An antibody Fv against a bacterial nucleotide hydrolase

The surface covered by this binder is largely helical, with loops at its edges, and mixes nonpolar side chains with charges of both signs. It belongs to 2'-deoxynucleoside 5'-phosphate N-hydrolase 1 from a Patescibacteria bacterium, possibly a single domain of that protein. All structures and outcomes here come from computer prediction, and none from an assay.

Target: MKIFVTHSSDIDVKTDLYDPIRNSDFNAQHEIKLPQEFGKETITKEMIQSQDLIIAESSMPSTGSGIELGWADMYGVPIVNIYKKGSKSSSSMRYVTDVHIEYIDTEDMITKLRDYINNHIIM

Starting design: VH: EVKLEESGGGLVQPGGSMKLSCAASGFGYRVLGSNWVRQSPEKGLEWVAEIPGKPERIAIYYAESVKERFTILRDDSKSSVYLQMNSLRAEDTGIYYCSRLIFSEEEEDGVFYRVWGAGTTVTVSS VL: DIQMTQSPTSLSASVGETVTITCRTSENVYGDLTWYQQKQGKSPQVLVYNADNLADGVPSRFSGSGSGTQYSLKINSLQPEDFGTYYCQHDYDYPLTFGGGTKLEIK

Computed backbone of the complex, before any changes:
Amino acid sequence: MKIFVTHSSDIDVKTDLYDPIRNSDFNAQHEIKLPQEFGKETITKEMIQSQDLIIAESSMPSTGSGIELGWADMYGVPIVNIYKKGSKSSSSMRYVTDVHIEYIDTEDMITKLRDYINNHIIM
Amino acid sequence: EVKLEESGGGLVQPGGSMKLSCAASGFGYRVLGSNWVRQSPEKGLEWVAEIPGKPERIAIYYAESVKERFTILRDDSKSSVYLQMNSLRAEDTGIYYCSRLIFSEEEEDGVFYRVWGAGTTVTVSS
Amino acid sequence: DIQMTQSPTSLSASVGETVTITCRTSENVYGDLTWYQQKQGKSPQVLVYNADNLADGVPSRFSGSGSGTQYSLKINSLQPEDFGTYYCQHDYDYPLTFGGGTKLEIK
């Protein structure tokens, strides 16, 4: 599957999101795009349209309004919202997806992502 | 350009029913969610209900003051949203606006737009 | 429910002045806050979304700021067309409550 990950700018992306995904057992099984992982890059609507799944980490409320999520919703690319327990994921995520997964820590996040991906390999 | 037009308001007795309509026009946008908001001199602006922009989404929300009396509905074939109001009370009197959150990719850099109609007046009077 | 407290309730100011309207929330809304302008007899119009983003077509003399439980709308160099009522609303949790409004009158 081609999987694109979006996130809030207020999260420690490398430590809390990117490294756990790259170290996961499902990383090699999918084409996972982690934007800006290797430096600056422009995210285009064609890149979003080509994805099979969008994973949105939304522990900071402003992420639900991002242009990538608007493109994904417009082009029918499935979106899964993930957020950390104790944060209140932005209610604006409700506009682009009905799938909302709460996680308690990085290990739980990876477990829940694995389970979701394995159950939704085909769009 | 997206435009919203409400209709169906008027005078109704307490305990009565009324159905409001909100029709949209325009092209080149995705509806993300539709809302009813009402306004009275006593309470100002008051959010009433929200329905998602897509039929596969199931989460519909109501203000507690209208829950179980009002139903928000969508007909995508007519680009319309409705508010069915039952068991109307005097405190339901006000101007009812429809409002939609839309997304357009044209030149707005991924900014959501919230569009409002001009409103329709509901008067609940004994 | 998140209570939204606007201040002042009403305000009179002269053309060319700078005014600030505040919105205090009963709990953190994390910047999910919209400012509206409503002119007499018209529907509300978005000025600022997500606390500090100007809506398309809004003059740059308007600005929003704030975080947590306190948010502000600032109007620099007040113009005659800025007369009206200003509302804040959060979009953080249901119900999506509004502030009580601030009526701005131009002297």
């Amino acid at each position: 599957m081609k999987i694109f990950v979006t996130h809030s700018s207020d999260i420690d992306v490398k430590t809390d999101l990117y490294d756990p995904i790259r170290n996961s057992d499902f990383n090699a099984q999918h084409e996972i795009k982690l934007p800006q992982e290797f430096g600056k890059e422009t995210i285009t609507k064609e890149m979003i349209q080509s994805q099979d799944l969008i994973i949105a980490e939304s522990s900071m409320p402003s992420t639900g309004s991002g242009i990538e999520l608007g493109w994904a919703d417009m082009y029918g690319v499935p979106i899964v919202n993930i957020y950390k327990k104790g944060s209140k994921s932005s209610s604006s995520m409700r506009y682009v997806t009905d799938v909302h997964i709460e996680y308690i820590d990085t290990e739980d996040m990876i477990t829940k992502l694995r389970d979701y991906i394995n159950n939704h390999i085909i769009m | 350009e997206v435009k919203l037009e409400e209709s169906g308001g008027g005078l109704v007795q307490p305990g009565g029913s009324m159905k409001l309509s909100c029709a949209a026009s325009g092209f080149g946008y995705r509806v993300l969610g539709s809302n009813w908001v009402r306004q009275s001199p006593e309470k100002g602006l008051e959010w009433v209900a929200e329905i998602p922009g897509k039929p596969e989404r199931i989460a519909i929300y109501y203000a507690e003051s209208v829950k179980e009396r009002f139903t928000i509905l969508r007909d995508d074939s007519k680009s319309s949203v409705y508010l069915q109001m039952n068991s109307l009370r005097a405190e339901d009197t006000g101007i009812y606006y429809c409002s939609r959150l839309i997304f357009s990719e044209e030149e707005e850099d991924g900014v959501f737009y919230r569009v409002w109609g001009a409103g329709t007046t509901v008067t609940v009077s004994s | 429910d998140i209570q939204m407290t606007q201040s002042p309730t009403s305000l009179s100011a002269s053309v060319g002045e700078t005014v600030t309207i505040t919105c205090r929330t009963s709990e953190n809304v994390y910047g999910d806050l919209t400012w509206y302008q409503q002119k007499q007899g018209k529907s509300p119009q978005v000025l600022v979304y997500n606390a500090d983003n100007l809506a398309d077509g809004v003059p740059s003399r308007f600005s929003g700021s704030g975080s947590g439980t306190q948010y502000s709308l600032k109007i620099n160099s007040l113009q005659p067309e800025d007369f009206g009522t200003y509302y804040c609303q959060h979009d953080y949790d249901y119900p999506l409550t509004f502030g009580g409004g601030t009526k701005l009158e131009i002297k």

Residues are numbered sequentially along each chain, not by an antibody scheme. Binder residues are labelled heavy or light. Each trial alters the working design, the best so far, and is compared with it.

1. Carrying heavy L101→N and heavy R114→E, the complex is predicted to be less stable than the starting design's. Both positions lie in CDR-H3, where L101 rests against target Y95 and R114 only grazes it. The variant cannot be placed reliably, so its contacts are unknown. A polar amide may be a poor substitute for leucine beside the ring, but the charge reversal could also be responsible. Neither change is kept.

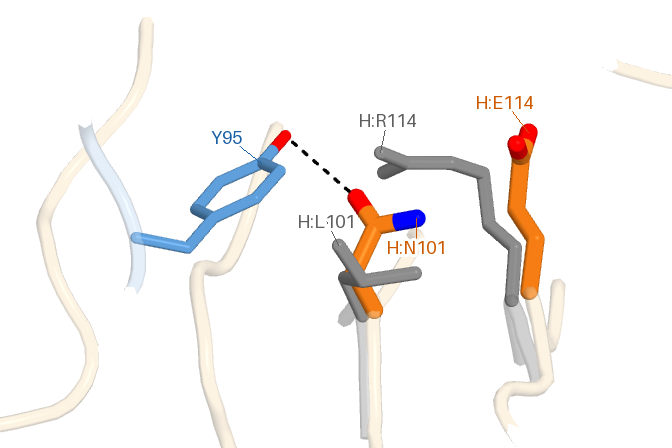
Heavy L101→N and R114→E beside target Y95, with old side chains gray, new ones orange and target residues blue. Here and below, any dashes link polar atoms that lie close in one sampled model; the text counts only contacts that most of the models share.

2. The heavy F112→T change compromises predicted affinity for the target. This CDR-H3 phenylalanine lies against target S65, and with threonine no dependable binding arrangement emerges. A short, branched side chain probably cannot cover the helix surface as a broad ring does. F112 stays.

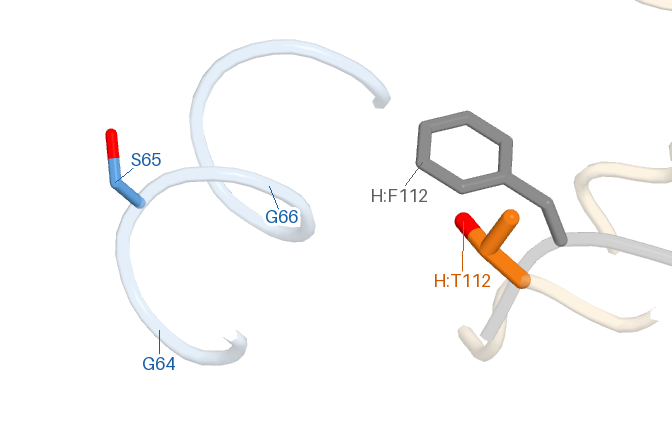
Heavy F112→T with target G64, S65 and G66.

3. Following heavy R30→Y, the binder is expected to hold the target more tightly. The arginine, in CDR-H1, only leans on target M74. Tyrosine preserves that contact, adds packing against target D73, and hydrogen-bonds to both the side chain and the backbone of D73. Elsewhere, heavy R114 gains a hydrogen bond to target Y95. A ring tipped with a hydroxyl seems well matched to a spot where methionine adjoins aspartate. The change enters the working design.

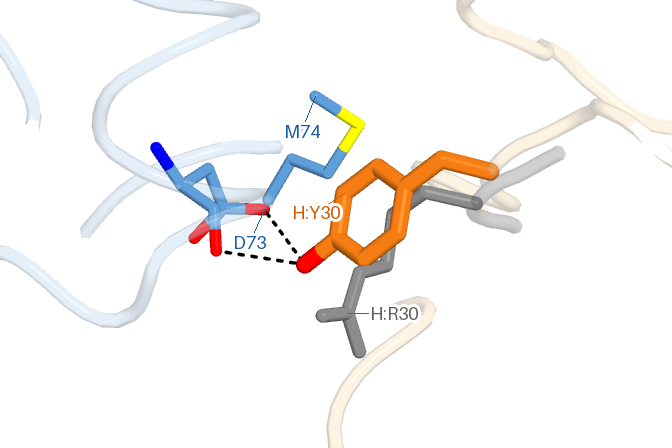
Heavy R30→Y with target D73 and M74.

4. If the binder receives heavy F103→N and heavy D109→N, it is predicted to bind far less strongly. Within CDR-H3, F103 spreads across target I67, G70, W71 and M74, while D109 just brushes I67. The variant has no trustworthy placement. Loss of a large ring from this hydrophobic patch is the likelier cause, although the paired changes cannot be separated. Both are discarded.

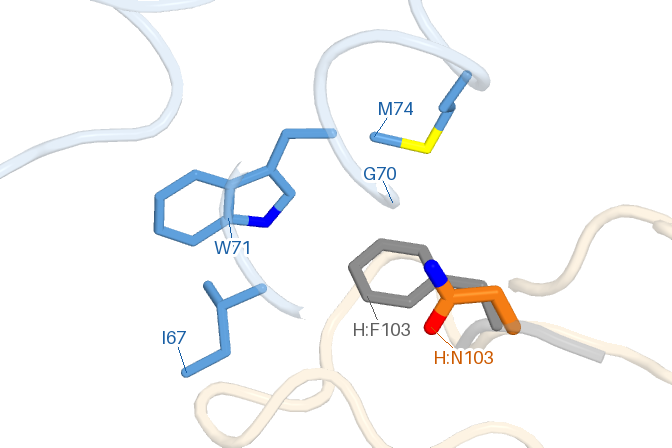
Heavy F103→N with target I67, G70, W71 and M74.

5. With heavy P52→I and heavy E105→I, the modelled complex appears far more stable than the working design's. The CDR-H2 proline has no lasting contact, whereas isoleucine settles against target R94 and Y95. In CDR-H3, I105 keeps the glutamate's packing on target M74 and replaces its salt bridge to target K45 with a backbone hydrogen bond. Heavy K54 also loses its salt bridge to target D73. Added nonpolar contact plausibly outweighs the lost charge pairs, but this trial cannot apportion the credit. Both changes are carried forward.

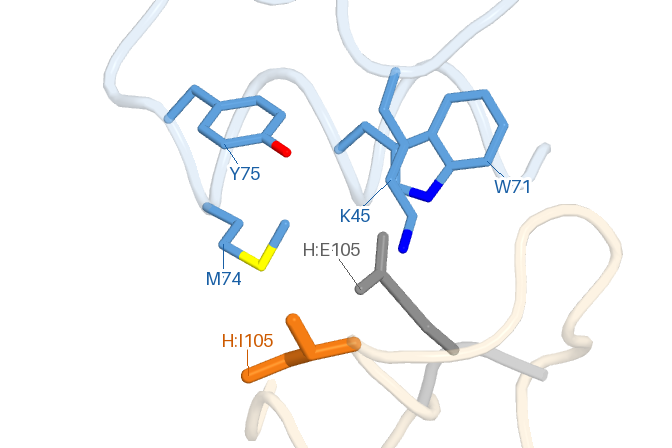
Heavy E105→I with target K45, W71, M74 and Y75.

6. The light Y92→D change boosts computed affinity. In CDR-L3, tyrosine simply lies against K88, on a target loop, while aspartate forms a salt bridge with it. Matching the lysine's charge appears more useful than supporting it with a ring. D92 joins the working design.

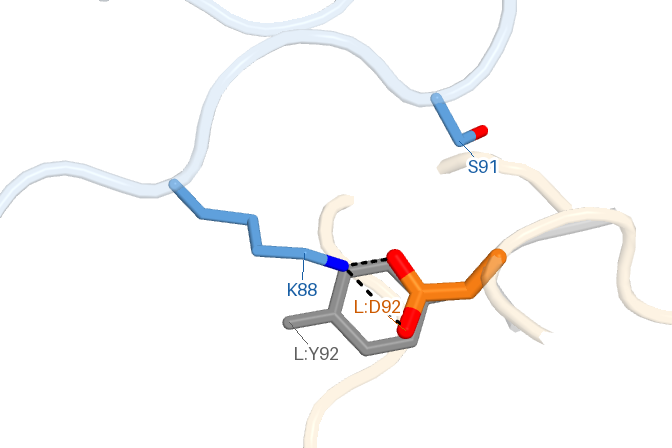
Light Y92→D with target K88 and S91.

7. After heavy I52→P, the binder is predicted to bind much less tightly. Restoring proline removes this position's packing on target R94 and Y95. Its neighbours adjust: heavy L32 moves from target Y95 to D73, heavy K54 loses its hydrogen bond to the D73 backbone, and heavy R57 no longer packs on target V96. New contacts from heavy I58 to target V96 and T97 do not make up for this. The reversal shows that I52 matters in its own right, probably through packing and perhaps through loop shape. Isoleucine is retained.

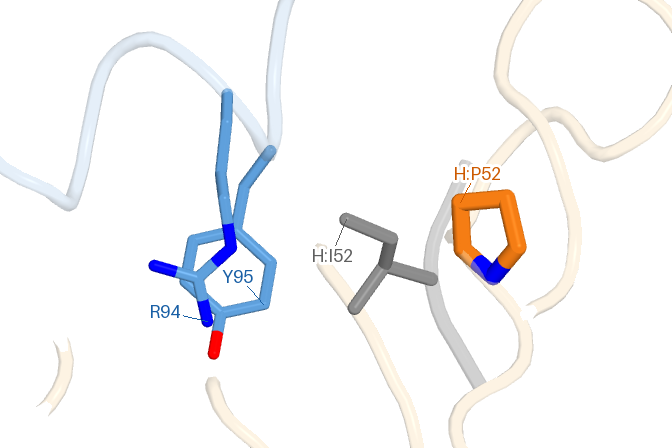
Heavy I52→P with target R94 and Y95.

8. If heavy L32→H is introduced, the binder is expected to bind far less strongly. The CDR-H1 leucine sits against target Y95, which histidine scarcely reaches. Heavy K54 regains a salt bridge to target D73 but stops packing on it, and packing also disappears between heavy Y30 and target M74 and between heavy R57 and target V96. A flat, polar ring seems to fit less well than leucine, unsettling nearby contacts. L32 remains.

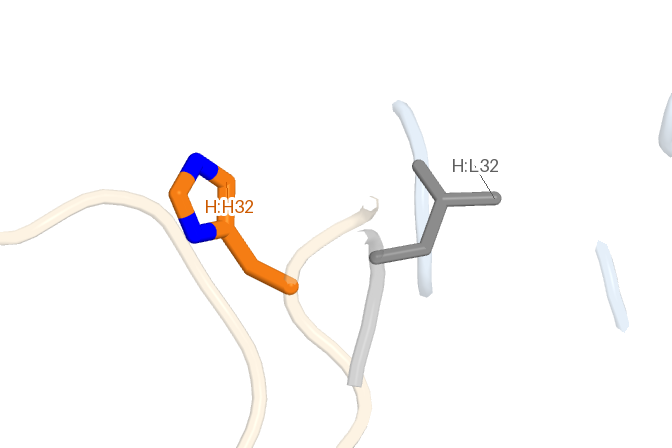
Heavy L32→H, with the old binder laid onto the new pose and no target residue near enough to draw.

9. Carrying light D92→E, the complex is predicted to be about as stable as the working design's. Glutamate keeps the salt bridge to target K88 and adds packing against it. Lysine is long and flexible, which may explain why either length of acid serves. With no clear gain, the working design keeps aspartate.

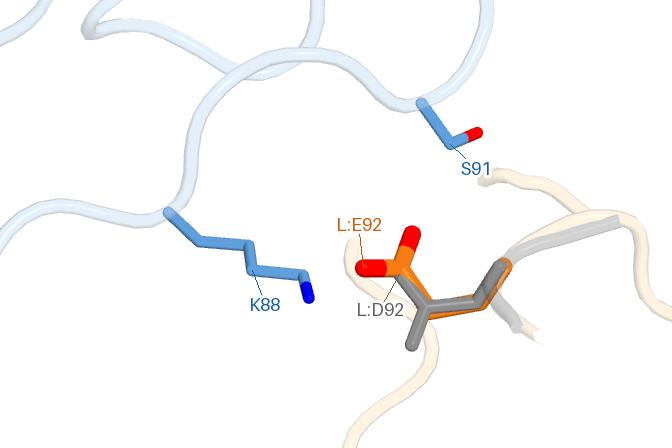
Light D92→E with target K88 and S91.

10. The heavy Y30→R change lowers predicted affinity. Arginine still touches target M74 and now forms a salt bridge with target D73, as does heavy K54. However, the tyrosine's hydrogen bonds are gone, and heavy R57 loses its own salt bridge to D73 along with its hold on target V96. The basic side chains may be competing for the same aspartate, so a new charge pair need not be a net gain. Y30 stays.

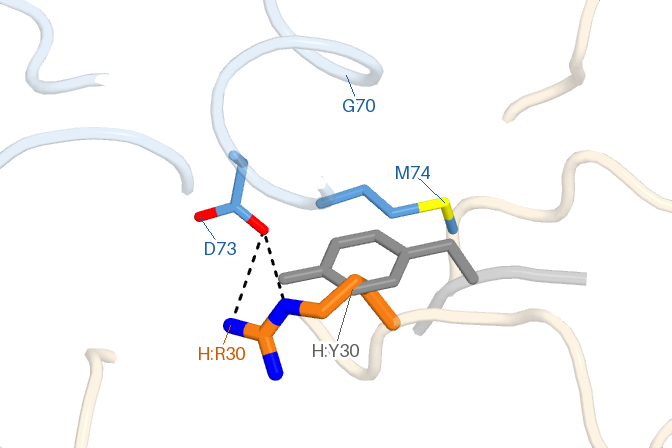
Heavy Y30→R with target G70, D73 and M74.

11. Following heavy R57→L, the binder is expected to grip the target less tightly. This CDR-H2 arginine pairs with target D73, hydrogen-bonds to the backbone of target V96, and lies along V96, T97 and D98. Leucine retains only the packing on D98. Farther away, heavy E108 loses its salt bridge to target K45, and heavy F112 its contact with target I67. The site seems to need arginine's reach and polar tip, so the change is dropped.

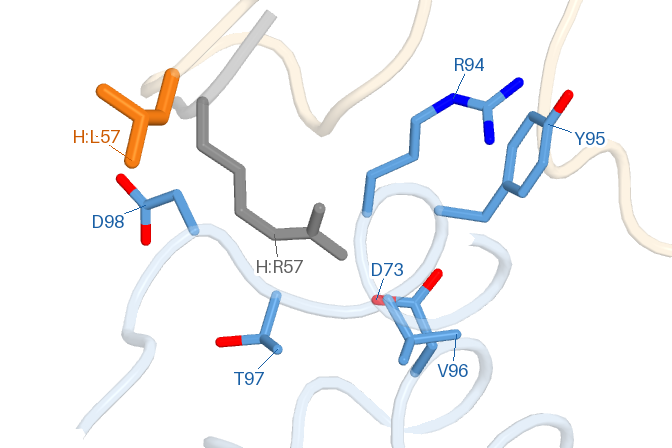
Heavy R57→L with target D73 and R94 through D98.

12. If the binder takes heavy K54→S and light Y94→W, it is predicted to bind less strongly. In CDR-H2, the short serine gives up lysine's packing and hydrogen bond to the backbone of target D73. In CDR-L3, tryptophan lies against target R94 and Y95 but lacks the tyrosine's hydrogen bond to R94. Heavy E50 and I52 also lose their interactions with R94, and heavy F103 leaves target M74. New CDR-H3 contacts with target K45, W71 and S92 do not compensate. Either change could be responsible, and neither is kept.

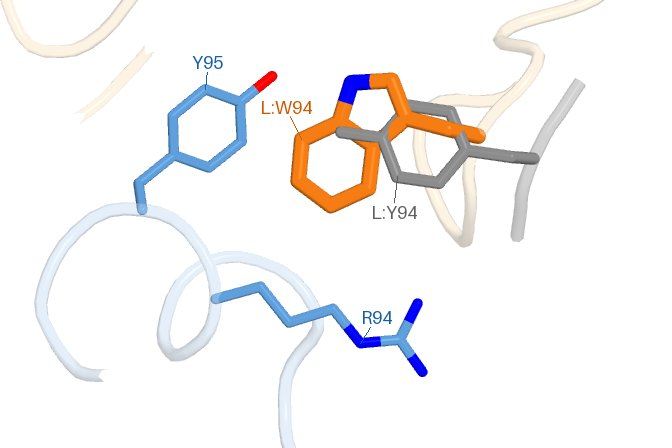
Light Y94→W with target R94 and Y95.

13. With heavy Y30→F, the computed complex appears less stable than the working design's. Phenylalanine still packs on target M74, but without the hydroxyl all contact with target D73 disappears. Heavy F103 also leaves M74, and heavy I105 and E108 release target K45. Taken with the arginine result, this suggests that tyrosine's advantage lies in a hydroxyl held in position by a ring. Tyrosine is retained.

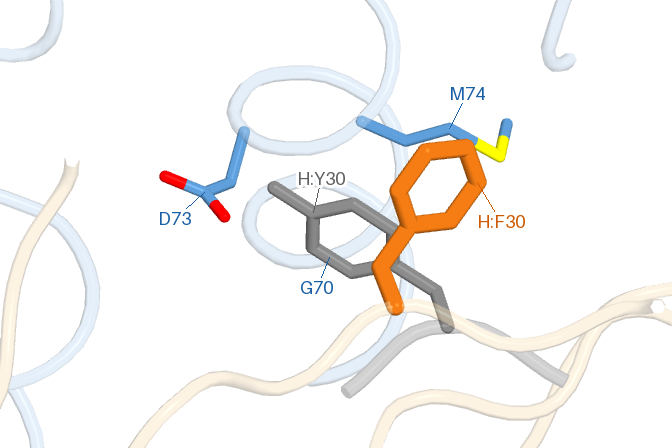
Heavy Y30→F with target G70, D73 and M74.

14. The heavy G110→V change weakens predicted binding. This CDR-H3 glycine only skims target I67, and valine makes no persistent contact, so direct interactions explain little. The losses occur elsewhere in the loop: heavy F103 comes off target I67 and W71, and heavy E108 off target K45. Glycine may permit a backbone shape that a branched residue resists. G110 stays.

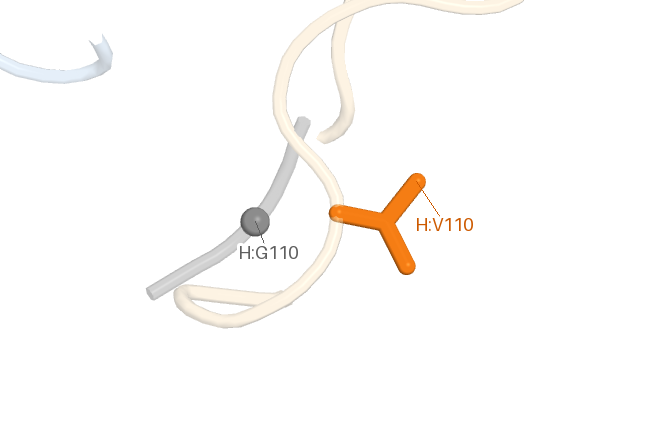
Heavy G110→V, with no target residue close enough to be drawn.

15. Following heavy Y30→S and heavy L32→H, the binder is expected to bind far less tightly. Serine has a hydroxyl but little reach, so it loses target D73 and hardly meets M74. Histidine now packs on target D73 and Y95 and hydrogen-bonds to D73, yet heavy R57 loses its packing on target V96, and heavy I105 and E108 lose target K45. Histidine thus appears in a poor design whether or not it packs on Y95. Since L32→H alone is already very costly, serine's share is unclear. Both changes are set aside.

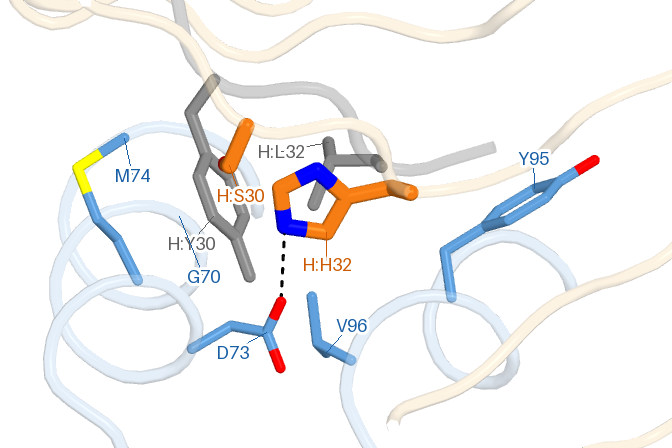
Heavy Y30→S and L32→H with target G70, D73, M74, Y95 and V96.

16. If light Y94→L is made, the binder is predicted to bind less strongly. Leucine still lies against target R94 but cannot hydrogen-bond to it. Heavy E50 also loses its packing on target Y95, and light D32 its hydrogen bond to target S91. As the tryptophan variant hints, packing alone seems insufficient beside this arginine. Y94 remains.

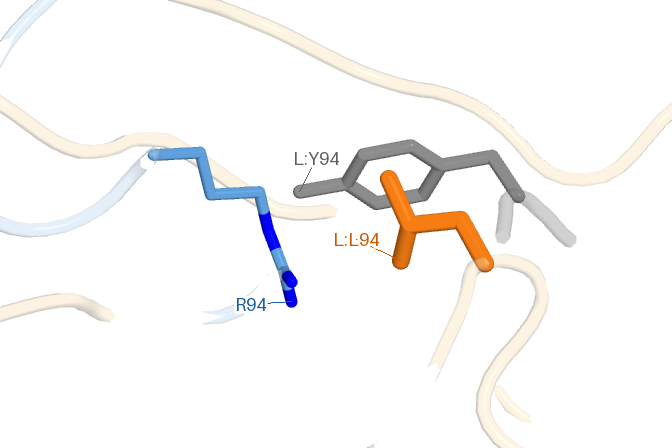
Light Y94→L with target R94.

17. Carrying heavy G33→P and light D32→Y, the complex is predicted to be far less stable than the working design's. The CDR-H1 glycine sits at the fringe of target Y95, and the CDR-L1 aspartate hydrogen-bonds to target S91. The variant's position on the target is too uncertain to read contacts from. Proline could distort its loop, or tyrosine could crowd the S91 region; the trial does not distinguish these possibilities. Neither change is adopted.

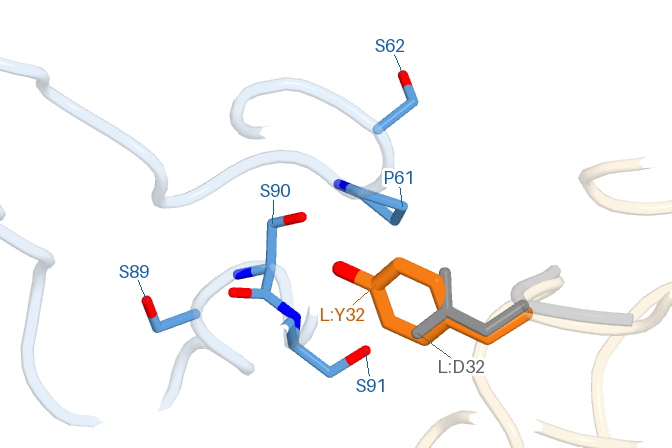
Light D32→Y, with the variant laid onto the earlier design's pose, beside target P61, S62, S89, S90 and S91.

The best design overall is the one reached in trial 6, carrying heavy R30→Y, P52→I and E105→I with light Y92→D. Its interface is modelled with confidence, and it is predicted to bind far more strongly than the starting design.

Final design: VH: EVKLEESGGGLVQPGGSMKLSCAASGFGYYVLGSNWVRQSPEKGLEWVAEIIGKPERIAIYYAESVKERFTILRDDSKSSVYLQMNSLRAEDTGIYYCSRLIFSIEEEDGVFYRVWGAGTTVTVSS VL: DIQMTQSPTSLSASVGETVTITCRTSENVYGDLTWYQQKQGKSPQVLVYNADNLADGVPSRFSGSGSGTQYSLKINSLQPEDFGTYYCQHDDDYPLTFGGGTKLEIK

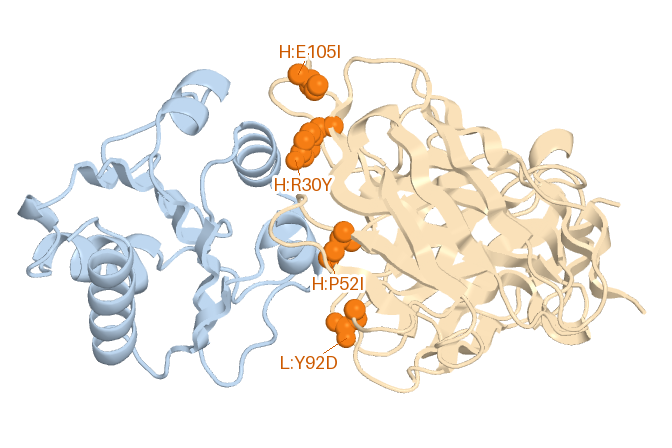
The whole final complex, with the target pale blue, the binder pale orange and side chains that differ from the start shown as orange spheres.

The predictions favor a binder that combines nonpolar packing with well-placed polar groups. Around target R94 and Y95, they favor aliphatic side chains at heavy 32 and 52 and a hydrogen-bonding tyrosine at light 94, alongside the untested salt bridges from heavy E50 and light D91 to R94. The target helix from S65 to M74 is covered by the rings of heavy F112 and F103, though the evidence for F103, like that for heavy L101, comes only from paired changes. Target D73 is best served by tyrosine at heavy 30, with arginine at heavy 57 reaching across to the V96 backbone. Target K88 favors an acid of either length at light 92.

The predictions argue against shrinking these aromatic residues, removing the hydroxyls of heavy Y30 and light Y94, or putting histidine at heavy 32, proline at heavy 52, leucine at heavy 57 or valine at heavy 110. They also caution against adding positive charge at heavy 30, where a new salt bridge comes at the expense of the surrounding contacts.